The target is a DUF1877 domain-containing protein from Streptomycetaceae: MSLNVDTFIYEANGKWTLLEDPDDDYNKTRAGFESARQKLWGSAAVQALGAHFFPRLDGDNLQVEPGEIDDFLAECGAIRPHLDQLGEVSGYGTEYVTKCFNNIVAASVRAKAEGGGVIVW

The starting binder is an antibody Fv: VH: QVQLVQSGAEVKKPGASVKVSCKASGYTFTSHDMNWVRQATGQGLEWMGWIQPFLGRTGYAQKFQGRVTMTRNTSISTAYMELSSLRSEDTAVYYCARTDPDRKDPSFDYWGQGTTVTVSS VL: QSVLTQPPSVSAAPGQKVTISCSGSSSSTFSLGVSWYQQLPGTAPKLLIYDNDERLSGIPDRFSGSKSGTSATLGITGLQTGDEADYYCGTLLFTEYYYVVFGGGTKLTVL

Modelled complex:
Amino acid sequence: MSLNVDTFIYEANGKWTLLEDPDDDYNKTRAGFESARQKLWGSAAVQALGAHFFPRLDGDNLQVEPGEIDDFLAECGAIRPHLDQLGEVSGYGTEYVTKCFNNIVAASVRAKAEGGGVIVW
Amino acid sequence: QVQLVQSGAEVKKPGASVKVSCKASGYTFTSHDMNWVRQATGQGLEWMGWIQPFLGRTGYAQKFQGRVTMTRNTSISTAYMELSSLRSEDTAVYYCARTDPDRKDPSFDYWGQGTTVTVSS
Amino acid sequence: QSVLTQPPSVSAAPGQKVTISCSGSSSSTFSLGVSWYQQLPGTAPKLLIYDNDERLSGIPDRFSGSKSGTSATLGITGLQTGDEADYYCGTLLFTEYYYVVFGGGTKLTVL
């Protein structure tokens, strides 16, 4: 299974649900091959950038709570200038890494607008 | 032992629909993306699309967009491909094939035995 | 015409070596890796090589893969009559969406 990124919102009963995407387009939700947990998001290169959200993917789901979205977007901002390097180090290439990263950023921007969170799984 | 067992051969008239099933065993069904590939007599392999069984998300080859629907039933570890508005050029063997989640490439490590679909008037 | 170009056929005698090429349009065509499949007559395809040069468990070491520039190559040494099959390369491409593409296939005849 490839990693997916989704926006979620808490309901009044305390459970969360995924926000629907009318297109249901896998290309908009793909966040990497499963090996990206170790080779990309949890890699030494990402950790060296000061990331603490993305490395959770090495061994677990990444669930970013609504109150954490601004901090997560700041972490995305720290990673963005290094996508070429991450493409090289991971072996996936810049285009693939950038697409997966942009899907994660898009879901996080949606989460901020909706007052929700993000899950990568 | 990983196994993908497909439904039996189908004979259809132009304009009808066909739904082919692929029952998986020997692994966790939701952990691997499922692909559908067809092969007309004497022709090469043609990728039709994929489904992520955990969330049911799909991505279709542009050629089949609007005519193909891929679904699954996780309780019985079964994937489905439905092709509508059939034409004689849809006569082919249809394969399901799974992706290995631990590699960076989308190689298909196990394939179903194939389902022959014949479209004739 | 497939995005991945393979020769339509190759042939060689038992015991010999053949190579089967798979040519893409640019140096980025195989950035996500190339895989190779064997299809024996009347059967489903079988994965031989993934990630350019990694042999699937149980595949004999006389099958090998490589990638250089815009081209990928499947090598088969010590040819046996049982190797007579169609061979396909495959990869993941991205334009505005991800899609899997196969080469047109190469028929190997062992004479």
């Amino acid at each position: 299974m490839s990693l997916n990124v989704d926006t979620f919102i808490y309901e009044a009963n305390g459970k969360w649900t995924l926000l629907e995407d009318p297109d249901d387009d896998y290309n908009k939700t793909r966040a990497g091959f499963e090996s990206a947990r170790q080779k990309l998001w949890g890699s030494a290169a990402v950790q060296a950038l000061g990331a603490h959200f993305f490395p959770r993917l090495d061994g677990d789901n990444l669930q970013v709570e609504p109150g954490e979205i601004d901090d997560f977007l700041a972490e995305c901002g720290a990673i963005r200038p290094h996508l070429d390097q991450l493409g090289e180090v991971s072996g996936y290439g810049t285009e693939y890494v950038t697409k997966c990263f942009n899907n994660i950023v898009a879901a996080s921007v949606r989460a901020k607008a909706e007052g929700g969170g993000v899950i990568v799984w | 032992q990983v196994q993908l067992v497909q439904s039996g051969a189908e004979v259809k008239k132009p304009g009808a629909s066909v739904k082919v099933s692929c029952k998986a065993s020997g692994y966790t069904f939701t952990s691997h993306d499922m692909n559908w590939v067809r092969q007309a007599t004497g022709q090469g392999l043609e990728w039709m699309g994929w489904i992520q069984p955990f969330l049911g998300r799909t991505g279709y080859a542009q050629k089949f967009q609007g005519r193909v629907t891929m679904t699954r039933n996780t309780s019985i570890s079964t994937a489905y491909m439905e092709l509508s508005s059939l034409r004689s050029e849809d006569t082919a063997v249809y394969y399901c094939a799974r992706t290995d989640p631990d590699r960076k490439d989308p190689s298909f490590d196990y394939w179903g035995q194939g389902t022959t679909v014949t479209v004739s008037s | 015409q497939s995005v991945l170009t393979q020769p339509p056929s190759v042939s060689a005698a038992p015991g010999q070596k053949v190579t089967i090429s798979c040519s893409g349009s640019s140096s980025s065509t195989f950035s996500l890796g190339v895989s190779w499949y064997q299809q024996l007559p009347g059967t489903a395809p079988k994965l031989l090589i993934y990630d350019n040069d990694e042999r699937l468990s149980g595949i004999p070491d006389r099958f090998s893969g490589s990638k250089s520039g815009t081209s990928a190559t499947l090598g088969i040494t010590g040819l046996q009559t049982g190797d007579e099959a169609d061979y396909y390369c495959g990869t993941l491409l991205f334009t505005e969406y991800y899609y899997v593409v196969f080469g047109g296939g190469t028929k190997l005849t062992v004479l």

The site includes the target's N-terminal Met1, strand residues Asn4, Asp6 and Trp121, the stretch from Asp24 to Lys39, and a loop and helix from Gly91 to Asn103. Binder residues carry H: or L: for the heavy or light chain and are numbered sequentially along each; unprefixed residues belong to the target. Every structure and effect on binding described here is computed, not measured.

Step 1. In CDR-H2, H:Leu55 rests against Trp121. What does H:L55V do?

Prediction: The variant ranks far worse than the start, and no reliable complex emerges. Valine is probably too short to reach the tryptophan ring.

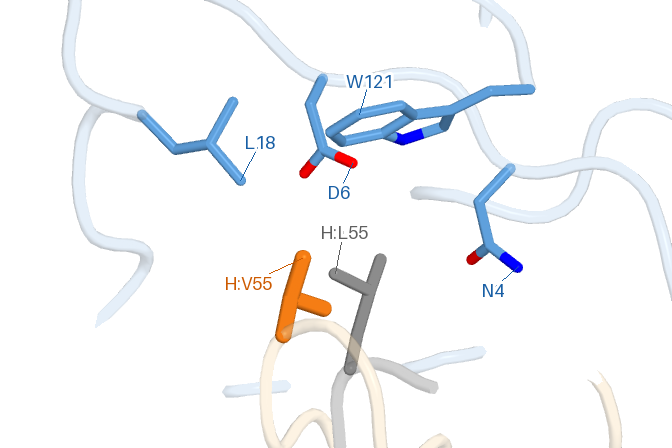
H:L55V beside Asn4 and Trp121, with the old side chain gray, the new one orange and target residues blue. The close-ups each come from a single predicted structure, whose polar contacts are dashed; only those that persist from model to model count as bonds in the text.

Step 2. H:Phe54 touches Met1 and Trp121, while H:Thr58 shares a backbone hydrogen bond with Tyr26. How does H:F54T + H:T58V fare?

Prediction: It scores below the start, with its placement uncertain. Losing the aromatic ring may be the cost, but neither replacement is tested alone.

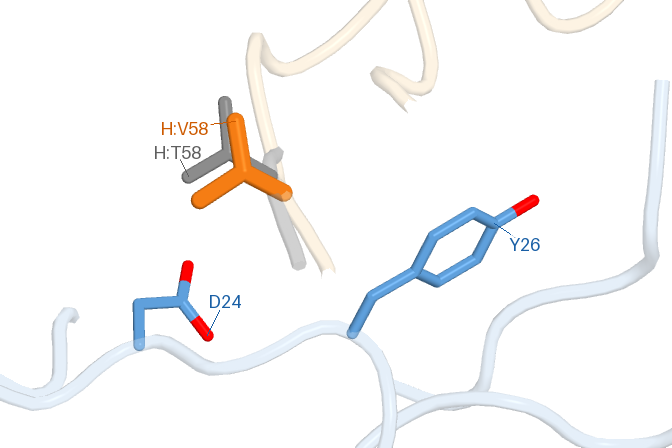
H:T58V with Asp24 and Tyr26.

Step 3. H:Arg57 forms salt bridges with Asp6 and Asp24, hydrogen-bonds to Asn4 and touches Tyr26 and Thr29; H:Pro106 has no consistent contact. What follows from H:R57Y + H:P106F?

Prediction: The pair scores far below the start and yields no dependable structure. Tyrosine cannot balance the two aspartates' charge, a plausible cause, though the CDR-H3 replacement may contribute.

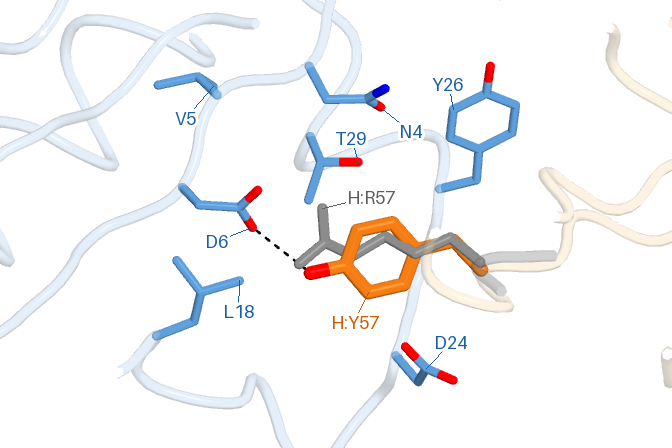
H:R57Y among Asn4, Asp6, Asp24 and Tyr26.

Step 4. In CDR-H1, H:His32 grazes Met1, and H:Asp33 lies against Tyr26 and hydrogen-bonds to it. What about H:H32W + H:D33Y?

Prediction: This ranks far worse than the start, without a trustworthy pose. Two larger rings may crowd the site while sacrificing the aspartate's hydrogen bond.

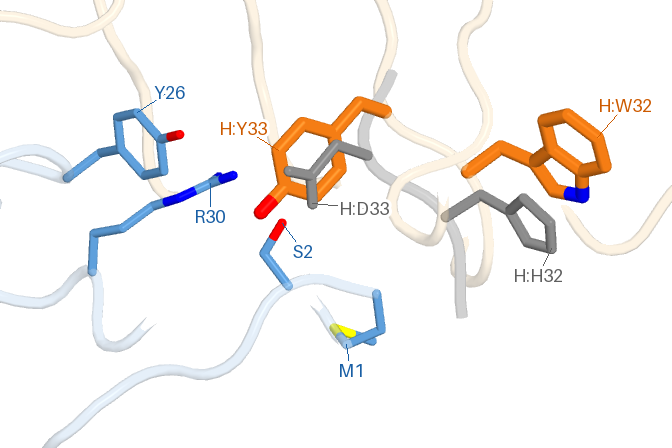
H:H32W + H:D33Y near Met1, Tyr26 and Arg30.

Step 5. In CDR-L3, L:Tyr98 contacts Arg30, Tyr96 and Lys99, and its backbone bonds to Asn27. How does H:H32Y + L:Y98Q, which also replaces the histidine beside Met1, compare?

Prediction: It ranks worse than the start, and the binder's position is unresolved. Glutamine presumably covers less of this patch than a ring does, although its effect is not isolated.

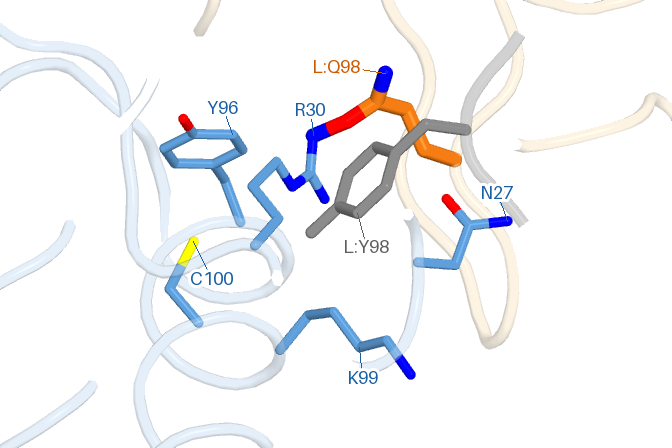
L:Y98Q with Asn27, Arg30, Tyr96 and Lys99.

Step 6. H:Gln52 sits against Met1 and Tyr26. What happens with H:Q52K?

Prediction: The design scores far below the start, with no convincing complex. A positive charge is probably costly between these largely nonpolar side chains.

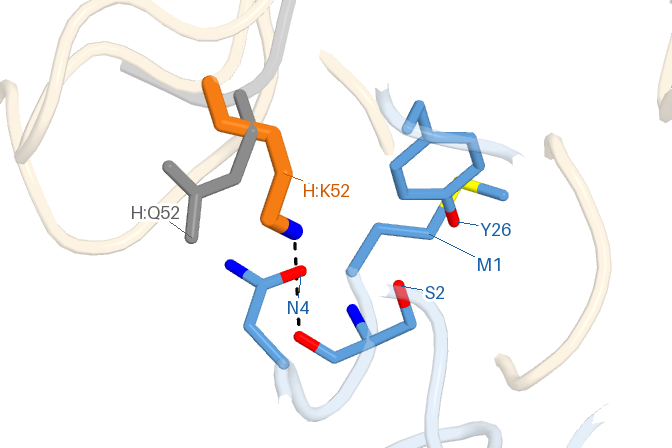
H:Q52K beside Met1 and Tyr26.

Step 7. Back at H:Leu55, the neighbor of Trp121, what does H:L55F do?

Prediction: It ranks better and becomes the best design so far. Phenylalanine keeps Trp121 and also reaches Asn4, suggesting that it fills room left by leucine and valine. Nearby, H:Arg57 trades its Asp24 salt bridge for packing, and H:Thr58 gains a backbone bond to Asp24. L:Leu92 loses Phe33.

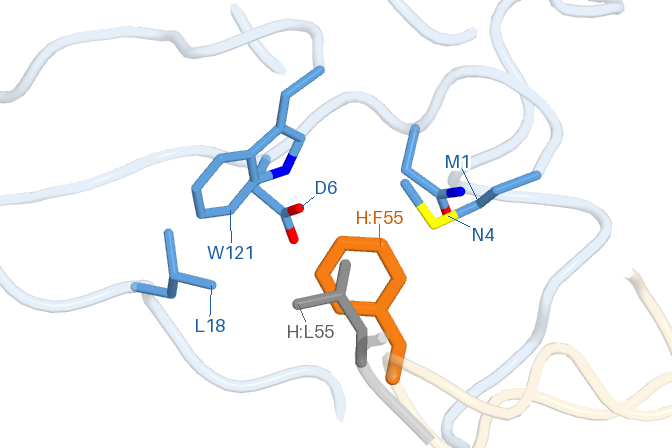
H:L55F with Asn4 and Trp121.

Step 8. H:His32 only brushes Met1, and L:Phe94 leans on Lys99. Where does H:H32Y + L:F94S land?

Prediction: It scores above the best design so far, and both replacements are kept. H:Tyr32 makes no lasting contact, while L:Ser94 touches Tyr96. L:Tyr97 and L:Tyr98 now pack against Asn27, and L:Tyr98 bonds to the Arg30 backbone. The smaller serine may let CDR-L3 settle closer, but the credit cannot be divided.

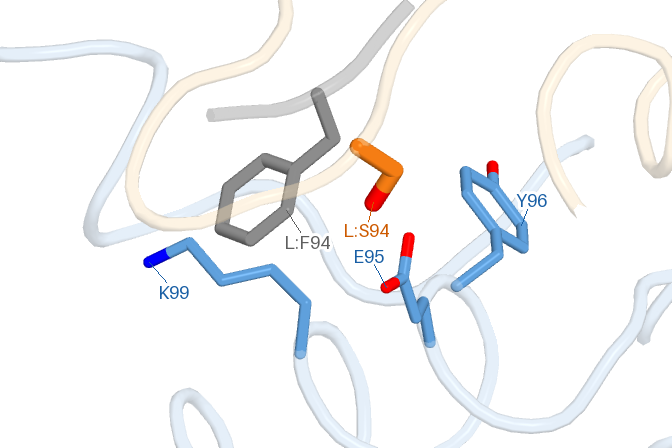
L:F94S near Glu95, Tyr96 and Lys99.

Step 9. L:Thr95 skims Lys99, and L:Tyr97 rests on Asn27. What comes of L:T95S + L:Y97L?

Prediction: The result ranks far worse than the best design so far. L:Leu97 reaches Asn27, Arg30, Tyr96 and Lys99, and the L:Ser95 backbone bonds to Lys99. However, H:Asp33 loses its packing with Tyr26, and H:Arg57 and H:Thr58 lose contacts with Asp24. The light chain's gains seem to come at the heavy chain's expense.

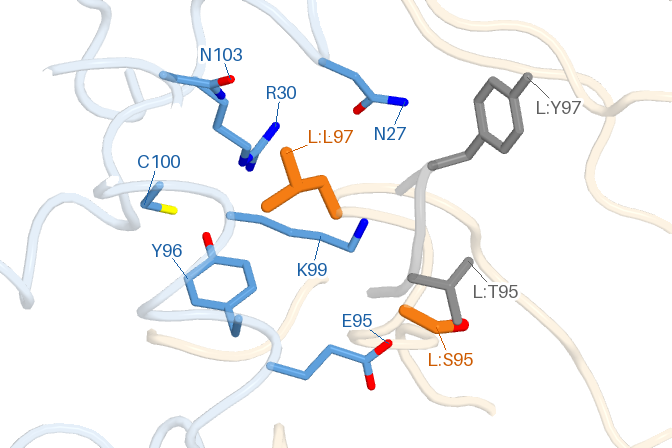
L:T95S + L:Y97L near Asn27, Arg30, Tyr96 and Lys99, with the old binder overlaid on the new pose.

Step 10. In CDR-H3, H:Lys104 lies along Phe33 and Tyr92 and hydrogen-bonds to the Gly91 backbone. How does H:K104I fare?

Prediction: It scores far below the best design so far. Isoleucine retains only Tyr92; elsewhere, L:Tyr98 loses its Arg30 bond and L:Thr95 gains one to Lys99. A shorter, branched side chain probably lacks the reach and polar tip useful here.

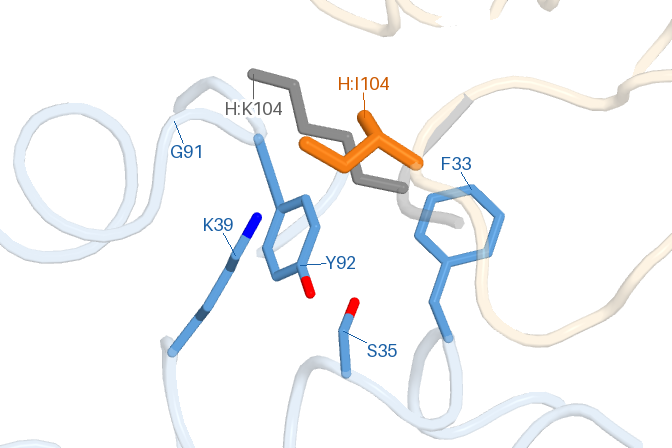
H:K104I with Phe33, Lys39, Gly91 and Tyr92.

Step 11. L:Tyr98 touches Asn27, Arg30, Tyr96 and Lys99, with hydrogen bonds to the first two. What does L:Y98F change?

Prediction: The variant ranks better and is carried forward. Phenylalanine gives up the bond to the Arg30 backbone but keeps the other contacts and adds Cys100, while H:Asp105 gains a salt bridge with Arg30. The pocket apparently suits a plain ring, perhaps because burying a hydroxyl costs more than its bond repays.

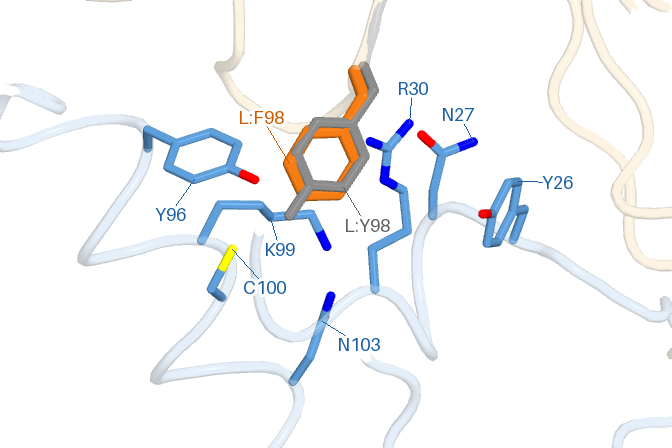
L:Y98F among Asn27, Arg30, Tyr96, Lys99 and Cys100.

Step 12. H:Gln52 contacts Met1 and Tyr26, and H:Pro101 also meets Met1. What is the effect of H:Q52L + H:P101D?

Prediction: Together they score above the best design so far, and both stay. Leucine keeps glutamine's partners with a nonpolar surface. H:Asp101 still touches Met1 and hydrogen-bonds to the Met1 and Ser2 backbones and the Ser2 side chain. Either replacement could supply the gain, which comes despite the nearby like charge of Glu34 and the loss of the H:Asp105 salt bridge and some packing.

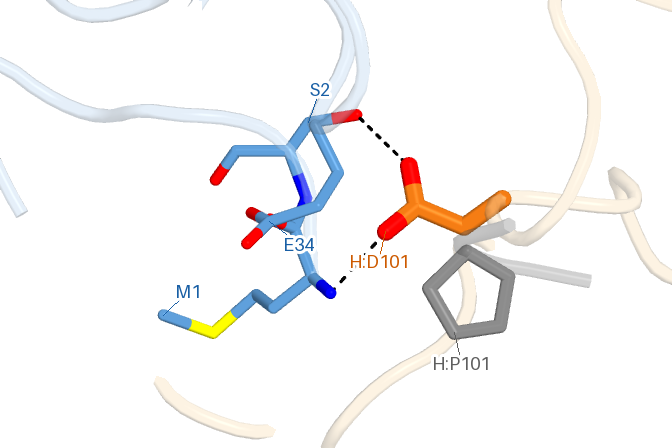
H:P101D with Met1, Ser2 and Glu34.

Step 13. H:Leu52 lies against Met1 and Tyr26, and L:Leu32 in CDR-L1 against Tyr92 and Tyr96. How does H:L52F + L:L32Y compare?

Prediction: Against the best design so far, it ranks far worse. H:Phe52 adds Asn4 and L:Tyr32 adds Phe33, while H:Phe54 loses Met1. Crowding is possible, but the contacts do not explain so large a drop.

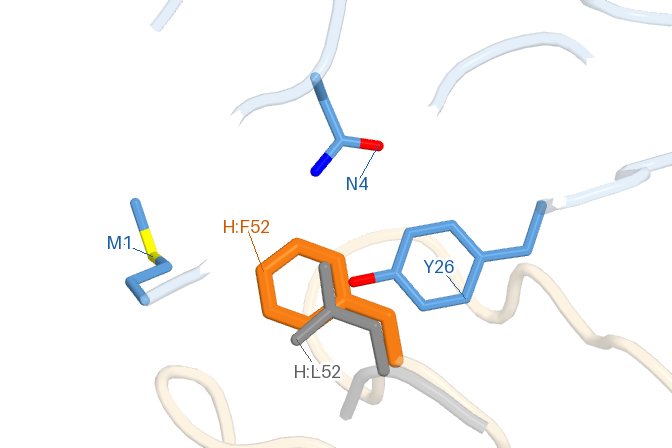
H:L52F beside Met1, Asn4 and Tyr26.

Step 14. H:Ser31 touches Met1, and L:Phe98 sits among Asn27, Arg30, Tyr96, Lys99 and Cys100. What about H:S31I + L:F98W?

Prediction: This pair scores below the best design so far. Isoleucine keeps Met1, but both L:Trp98 and L:Ser94 lose Tyr96. Tryptophan may be too bulky for the pocket, though it is not tested alone.

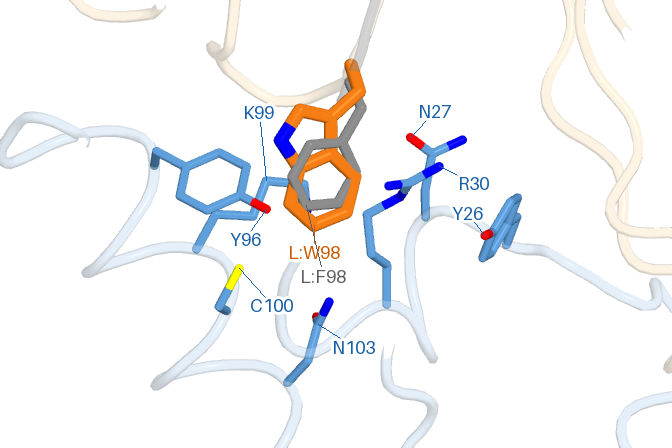
L:F98W with Asn27, Arg30, Tyr96 and Cys100.

Step 15. H:Phe55 covers Asn4 and Trp121, while H:Pro106 just reaches Phe33. What does H:F55L + H:P106E do?

Prediction: It ranks worse than the best design so far. H:Glu106 forms a salt bridge with Arg30 as H:Asp33 loses its own, and H:Arg57 regains its bridge to Asp24. Leucine only grazes Asp6, Leu18 and Asp24. Poorer packing at H:55 fits the earlier steps, although the glutamate may share responsibility.

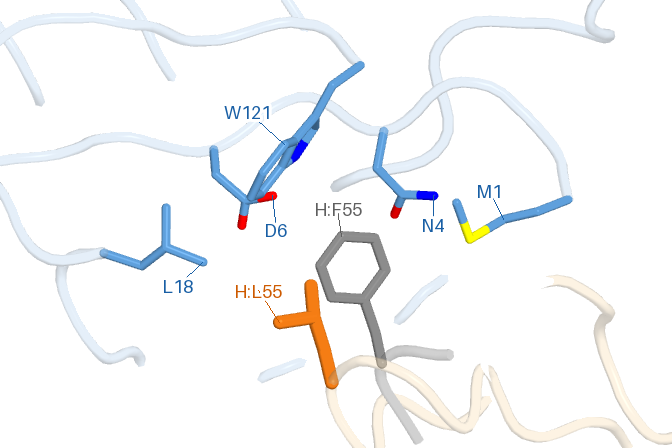
H:F55L near Asn4, Asp6, Leu18 and Trp121.

The best design overall comes from step 12 and carries H:H32Y + H:Q52L + H:L55F + H:P101D + L:F94S + L:Y98F. It ranks far better than the start, and its interface is predicted with confidence.

Its sequence is: VH: QVQLVQSGAEVKKPGASVKVSCKASGYTFTSYDMNWVRQATGQGLEWMGWILPFFGRTGYAQKFQGRVTMTRNTSISTAYMELSSLRSEDTAVYYCARTDDDRKDPSFDYWGQGTTVTVSS VL: QSVLTQPPSVSAAPGQKVTISCSGSSSSTFSLGVSWYQQLPGTAPKLLIYDNDERLSGIPDRFSGSKSGTSATLGITGLQTGDEADYYCGTLLSTEYFYVVFGGGTKLTVL

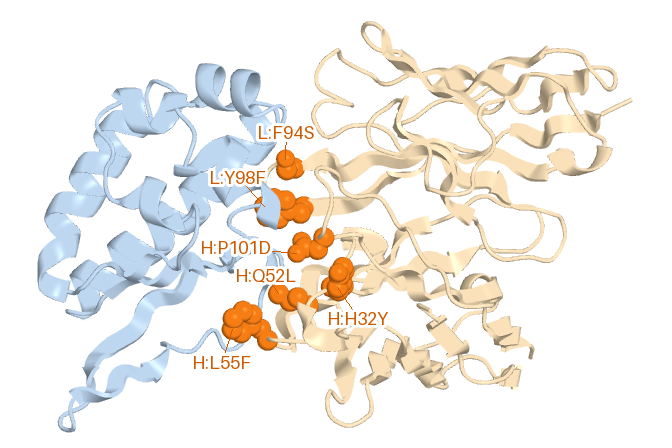
The final complex, with the target pale blue, the binder pale orange and the changed side chains as orange spheres.

For this target, the predictions most clearly favor phenylalanine at H:55, against Asn4 and Trp121, and at L:98, between Arg30, Tyr96 and Cys100. They also prefer lysine to isoleucine at H:104, although its modelled partner in the final complex is Lys39.

Paired replacements give less direct support to a medium nonpolar side chain at H:52, an aspartate at H:101 accepting hydrogen bonds from the target's N-terminus, and a small residue at L:94. They likewise favor keeping H:Arg57 by Asp6, H:Asp33 by Tyr26 and Arg30, and H:Phe54 on Met1. H:Trp50, never varied, also lies against Tyr26 and Arg30.

The predictions disfavor a short side chain at H:55, lysine at H:52 and, more tentatively, extra bulk at H:33, H:52, L:32 or L:98. Added contacts alone are a poor guide, since several variants gain some, lose established ones and rank worse.